# Minibinder design against a nitrite reductase small subunit

The target is the nitrite reductase (NAD(P)H) small subunit from Glutamicibacter.

Target sequence: MSPFHHDSMVAEPVSEIPANNLDLLCRYSELDPDWGEAIWHPDGQMAIFRTPWNDLHLTTQRCPSTGANVMARGILGDATIDGQRVETIACPLHKEVYRLDTGANLAGTGASLAVYDVRVVGDWLYLGPRR

Starting binder sequence: GIDFKKLIKEFLKKNNLKVSEIVLKRLVYLVEEMDKEVEKHPDIDFELPFKFKTLSGESHILTLKQVNGKIMIQ

Predicted structure:
């Protein structure tokens, strides 16, 4: 018996890192609070935000109303909806405001902003499922 | 078109800010890429900030701004 040859047993779950490395976004330590960064992804440009409250949010970079890839330069904020504080992003062009948890336009009309989960593994951030 | 490298260099000189060549190239690239996104919208006034670090490590912002169709770096 080879006690050294449990390499199949050494194939430990490294599932903390998604199997799809194409979903790698950036390091958490590279993000400034109250700021967004544009990130390239094969599925389209993404915008990742670290809010003043240190929450992370991931959206498409594409502004729903204009089609411009500008959302990372938008204005972070918050709103009270049904008695709950909800973090928001305003497009820097027409200043349309979207809730960051669902992507819904706060005006109640128009297209929603695509939003995604962020998966965290140590200092690394990965694209998660669309919400 | 607009010479963003010249405008960014003028901004840096006016504010006595010194950056590495790598930072300068990155700023020019990011501003030019953003201009491509917004040049289709000359009727929209906007301000788009860009962060960068100086040689001393201090963080600063420059802004791509459009007012009444006029593009500037401030």
């Amino acid at each position: 018996m080879s006690p050294f040859h449990h390499d199949s047993m050494v194939a430990e779950p490294v599932s903390e890192i998604p199997a799809n490395n194409l979903d790698l976004l950036c390091r958490y330590s590279e993000l400034d609070p109250d700021w967004g960064e544009a990130i390239w992804h094969p599925d389209g440009q993404m915008a990742i935000f670290r809010t003043p409250w240190n929450d992370l949010h991931l959206t498409t970079q594409r502004c729903p109303s204009t089609g411009a890839n500008v959302m990372a330069r938008g204005i972070l904020g918050d709103a009270t909806i049904d008695g709950q504080r909800v973090e928001t992003i305003a497009c820097p062009l027409h200043k349309e405001v979207y809730r960051l948890d669902t992507g819904a336009n706060l005006a109640g009309t128009g297209a929603s902003l695509a939003v995604y989960d962020v998966r965290v593994v140590g200092d690394w951030l990965y694209l998660g499922p669309r919400r | 078109g607009i010479d963003f490298k010249k405008l960014i260099k003028e901004f840096l000189k006016k504010n006595n800010l010194k950056v590495s060549e790598i930072v300068l190239k990155r700023l020019v690239y990011l501003v030019e890429e953003m201009d491509k996104e917004v040049e289709k919208h000359p009727d929209i006034d906007f301000e788009l900030p860009f962060k960068f670090k100086t040689l001393s490590g201090e963080s600063h912002i420059l802004t791509l701004k459009q007012v009444n169709g006029k593009i500037m770096i401030q």

All structures and binding effects described here are computed predictions rather than measurements.

## Trial 1: H41N

H41N is predicted to be strongly deleterious relative to the reference, the best design so far, which is initially the starting binder. H41 sits in a binder loop and rests against target T66, whereas asparagine only grazes target T66, A68 and L93. The smaller amide probably cannot cover the surface that the ring does.

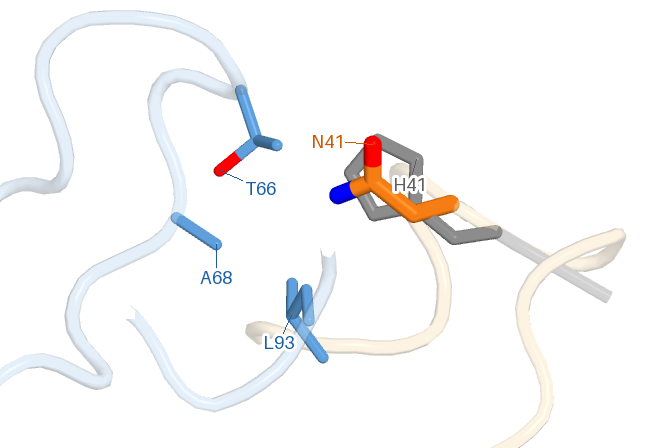
H41N near target T66, A68 and L93, with the old binder laid onto the new pose, the old side chain gray, the new one orange and target residues blue. Each close-up shows one of several predicted models, with close polar atoms joined by dashes; the text counts only contacts that most of the models share.

## Trial 2: M34T+E37T+F50I

By the score, M34T+E37T+F50I is far inferior to the reference. In the binder's second helix, M34 lies against target V70, while E37 hydrogen bonds to both the backbone and side chain of target N69. F50, in the binder's first strand, only brushes target W35. The variant cannot be placed reliably on the target. Short threonines may lack the reach of the residues they replace, but the effects of the swaps are not separated here.

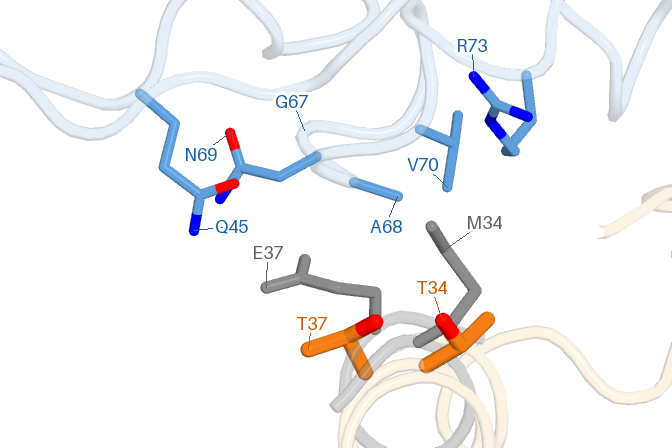
E37T and M34T near target N69, V70 and R73, with the variant laid onto the earlier design's pose.

## Trial 3: D45F

The loop swap D45F is predicted to be severely damaging. Binder D45 makes only glancing contact with target L93 and K95, and F45 forms a backbone hydrogen bond to K95. That bond makes no use of the aromatic ring, and the contacts do not explain the loss.

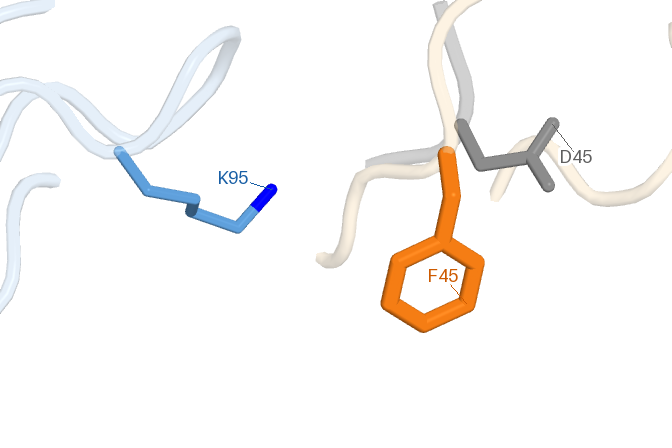
D45F beside target K95.

## Trial 4: F50L

F50L gives a design that is much inferior by the score. Although binder F50 hardly meets target W35, the leucine variant has no dependable docked position, as with the isoleucine-containing variant in trial 2. The phenylalanine may support the binder's fold or hold its strand neighbors in place, a role that target contacts would not reveal.

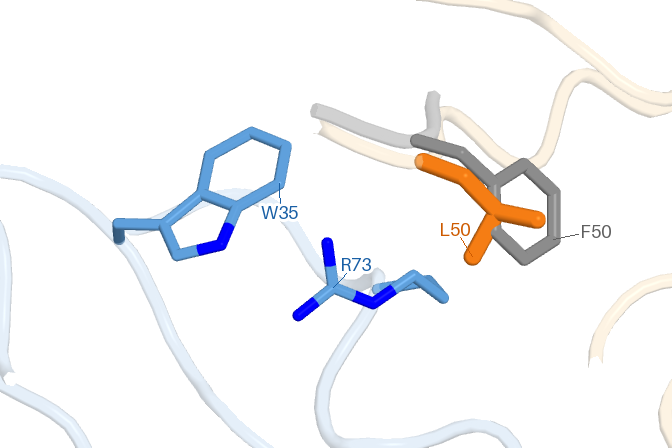
F50L with target W35 and R73.

## Trial 5: H41F

H41F is predicted to be beneficial, and this design becomes the reference. Phenylalanine preserves the binder loop's contact with target T66 and also settles against target L93, which binder I44 and F46 already touch. A larger, less polar ring plausibly extends this hydrophobic cluster, consistent with the poor showing of asparagine at the same position.

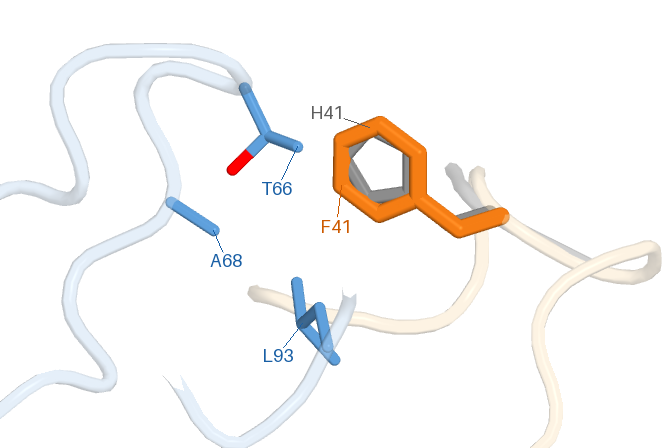
H41F among target T66, A68 and L93.

## Trial 6: M34Y

Adding M34Y makes the design superior by the score, so it is carried forward with H41F. Methionine in the binder's second helix contacts target V70. Tyrosine retains that contact, lies against target R73 and hydrogen bonds to target Q61. It seems to suit this mixed surface by offering a broad ring for packing and a hydroxyl for the glutamine amide.

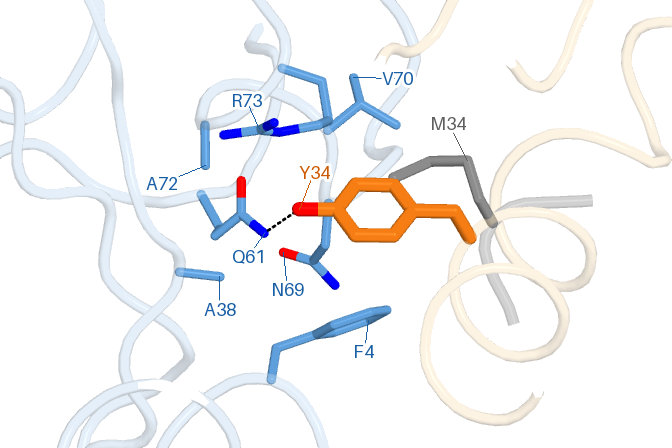
M34Y and surrounding target residues, including Q61, V70 and R73.

## Trial 7: L48D

L48D is predicted to be highly deleterious. From the binder's first strand, L48 nestles against target R73 and P92; with aspartate, the binder's placement becomes uncertain. An acid beside an arginine can look attractive, but leucine probably uses the hydrocarbon part of R73 and the proline ring. A short, charged side chain would give up that packing and be costly to remove from water.

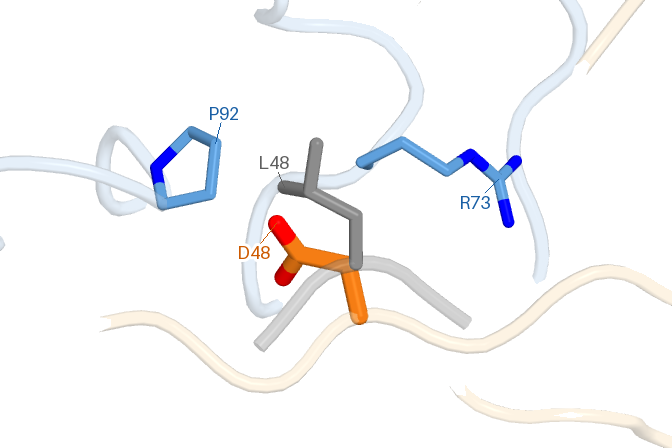
L48D next to target R73 and P92.

## Trial 8: V38I+F41S+E47R

The combination V38I+F41S+E47R is markedly inferior by the score. Binder S41 keeps only faint contact with target T66 and L93, where F41 packs. In the binder helix, V38 skims target V70 and L93, and I38 skims only L93. In the strand, R47 loses the slight contact of E47 with target P92. A hydrogen bond from binder E37 to target N69 also disappears. Removing the ring at 41 is a likely contributor, given trials 1 and 5, but this trial does not isolate it.

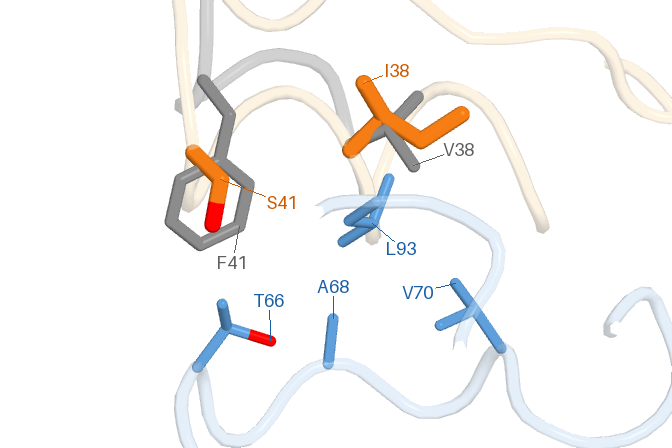
F41S and V38I with target T66, A68, V70 and L93.

## Trial 9: E33D

E33D is predicted to be neutral, leaving the reference unchanged. Binder E33, in the second helix, has no persistent target partner, and aspartate just reaches target S2. Shortening this side chain while keeping its charge apparently disturbs little.

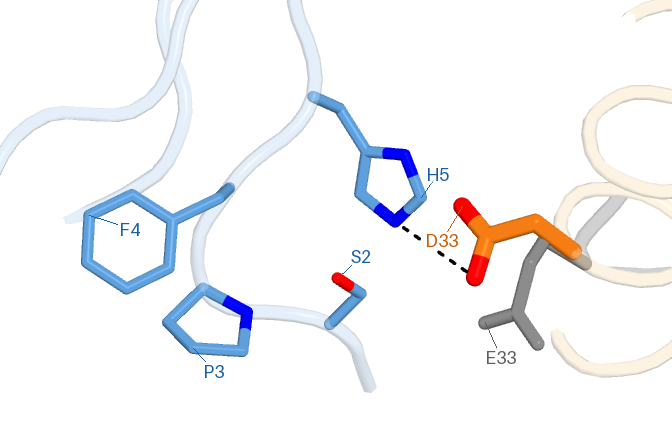
E33D near target S2, P3, F4 and H5.

## Trial 10: R26K

With R26K, the design is about level with the reference by the score, and the swap is not kept. Binder R26, also in the second helix, leans on target S8, while lysine makes no lasting contact. The interaction with S8 therefore appears to contribute little.

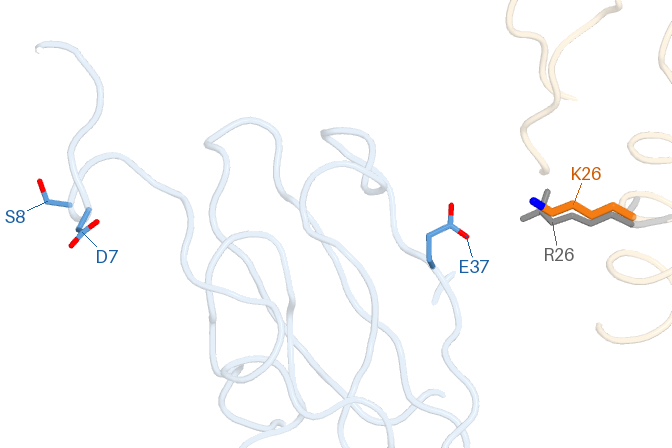
R26K with target D7, S8 and E37.

## Trial 11: F46M

F46M is predicted to be damaging. Both side chains at this binder strand position contact target L93. Elsewhere, binder E37 gains packing against target A68 and V70, and binder F41 against A68, but E37 loses a hydrogen bond to target N69. Flexible methionine may seat the binder differently from a rigid ring, and the added contacts do not appear to compensate.

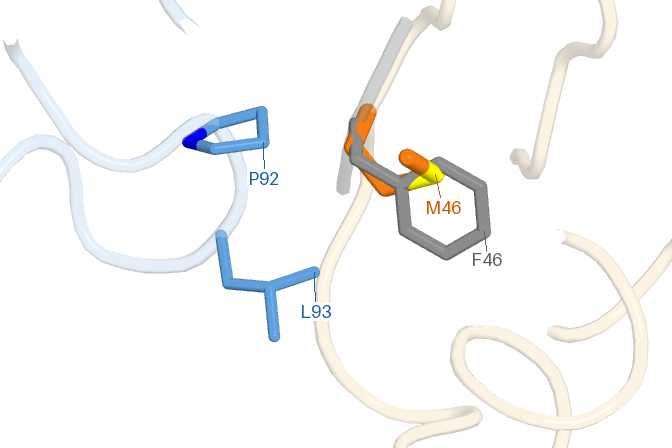
F46M beside target P92 and L93.

## Trial 12: R26G+E47K+L48M

Together, R26G+E47K+L48M are predicted to be tolerated, with no clear gain, so the reference stays. Binder G26 drops the contact with target S8, and K47, like E47, scarcely touches target P92. Binder M48 maintains packing against target R73 and P92 and adds V70, while binder F50 gains contact with R73. Set beside L48D, this suggests that position 48 needs hydrophobic bulk more than leucine's exact shape, although the swaps could offset one another.

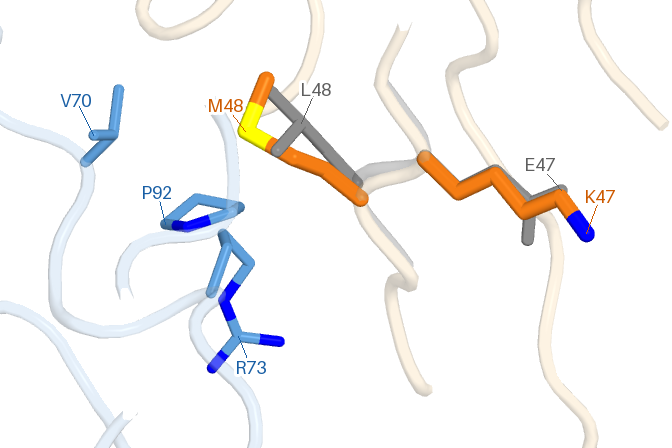
L48M and E47K near target V70, R73 and P92.

## Trial 13: Y34L+I44M+P49A

By the score, Y34L+I44M+P49A is inferior by a wide margin. In the reference, binder Y34 engages target Q61, V70 and R73, and the binder's loop residue I44 lies against target L93 and H94. Binder P49 packs against target W35 and R73 and makes a backbone hydrogen bond to R73. No trustworthy bound arrangement emerges for the variant. Nonpolar character alone seems insufficient across these sites, though no single swap can be blamed.

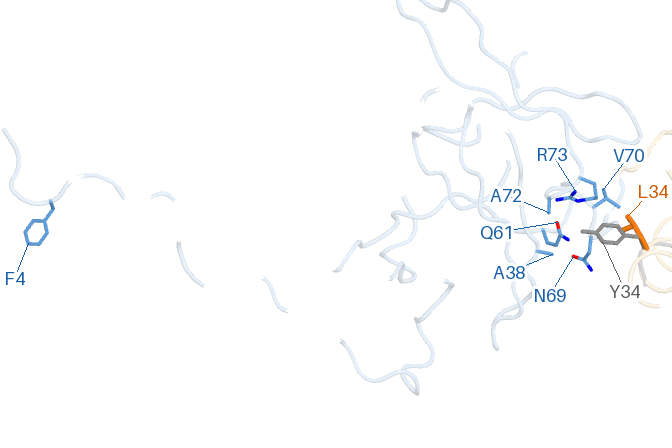
Y34L amid target residues including Q61, V70 and R73.

## Trial 14: L30E+D35Y+G69R

L30E+D35Y+G69R is predicted to be advantageous, and all three swaps enter the reference. None of the original binder residues touches the target consistently, nor do the new Y35 in the second helix and R69 in a loop. Binder E30, also in that helix, comes close to target E37, a pairing of like charges that would normally be unfavorable. These contacts do not account for the gain. An effect on the binder's own structure is possible, but no individual swap can be credited.

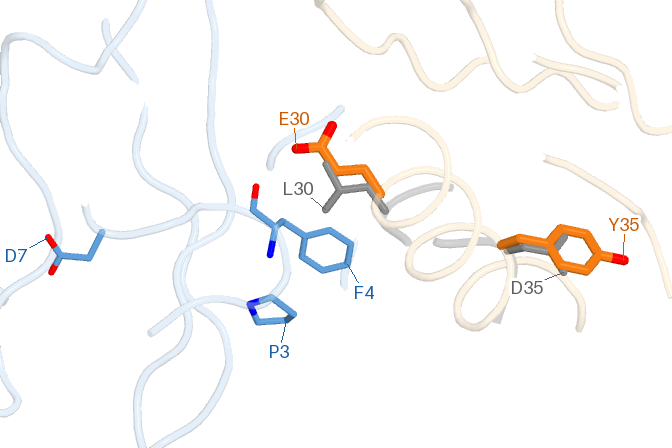
L30E and D35Y with target P3, F4 and D7.

## Trial 15: P49L

The strand swap P49L is predicted to be deleterious. Leucine still contacts target W35 and has a backbone hydrogen bond with target R73, but lacks proline's packing against R73. The binder gains a salt bridge from E30 to target R73, packing of V38 against target L93 and a backbone hydrogen bond from E47 to target P92. However, the hydrogen bonds from binder E37 to the target N69 side chain and from binder D45 to target K95 are lost. Proline's restricted backbone may hold the strand in a way that better suits the whole interface.

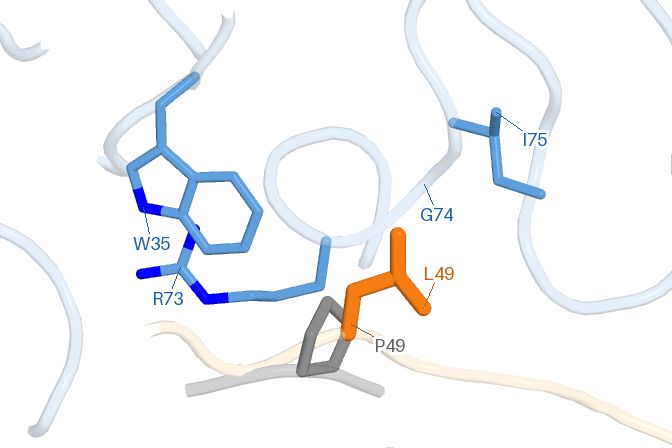
P49L near target W35, R73, G74 and I75.

## Trial 16: Y29W

Y29W is comparable to the reference by the score and is not adopted. In the binder's second helix, tyrosine rests on target P3, whereas tryptophan rests on target F4. Binder E30 also gains a salt bridge to target R73. One ring contact seems to substitute for another, and the added charge pair brings no evident net benefit.

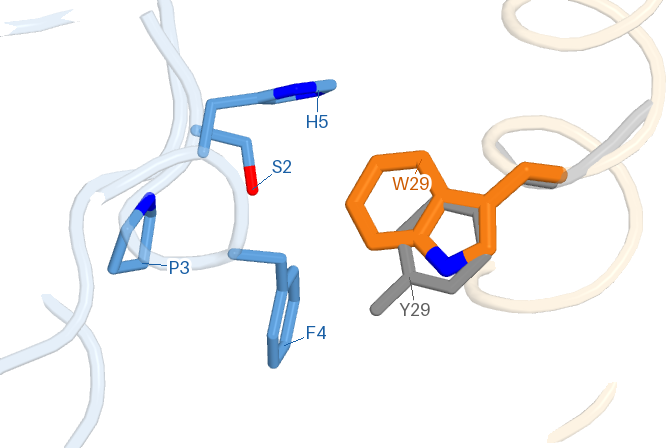
Y29W alongside target S2, P3, F4 and H5.

## Final design

The best design carries L30E+M34Y+D35Y+H41F+G69R, from trials 5, 6 and 14. It is far superior to the starting binder by the score, and its interface is predicted with confidence.

Final binder sequence: GIDFKKLIKEFLKKNNLKVSEIVLKRLVYEVEEYYKEVEKFPDIDFELPFKFKTLSGESHILTLKQVNRKIMIQ

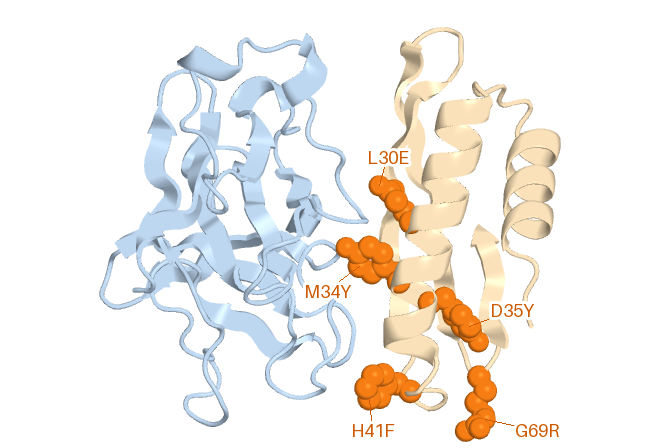
The whole final complex, with the target pale blue, the binder pale orange and side chains that differ from the start as orange spheres.

## What this target wants from a binder

The predictions favor hydrophobic coverage of target L93 and nearby T66 and H94, supplied by binder F41, I44 and F46. Phenylalanine is the best of the residues tried at both 41 and 46. In the binder helix, the predictions favor tyrosine at 34, combining packing against target V70 and R73 with a hydrogen bond to Q61. Binder E37 also appears worth preserving: every variant that loses its hydrogen bond to target N69 fares worse, although none tests that bond alone.

Along the binder strand, the favored pattern is a hydrophobic side chain at 48 against target R73 and P92, proline at 49 against target W35 and R73, and phenylalanine at 50. Binder K51 adds a modelled salt bridge to target D32 and packing against W35, but is never varied. L30E+D35Y+G69R is supported only as a set, while binder positions 26, 29 and 33 accept the swaps tried.

The predictions argue against small polar residues at binder position 41, phenylalanine at 45, aspartate at 48, and replacing the rings at 46, 49 or 50 with open-chain side chains, even when new contacts appear elsewhere.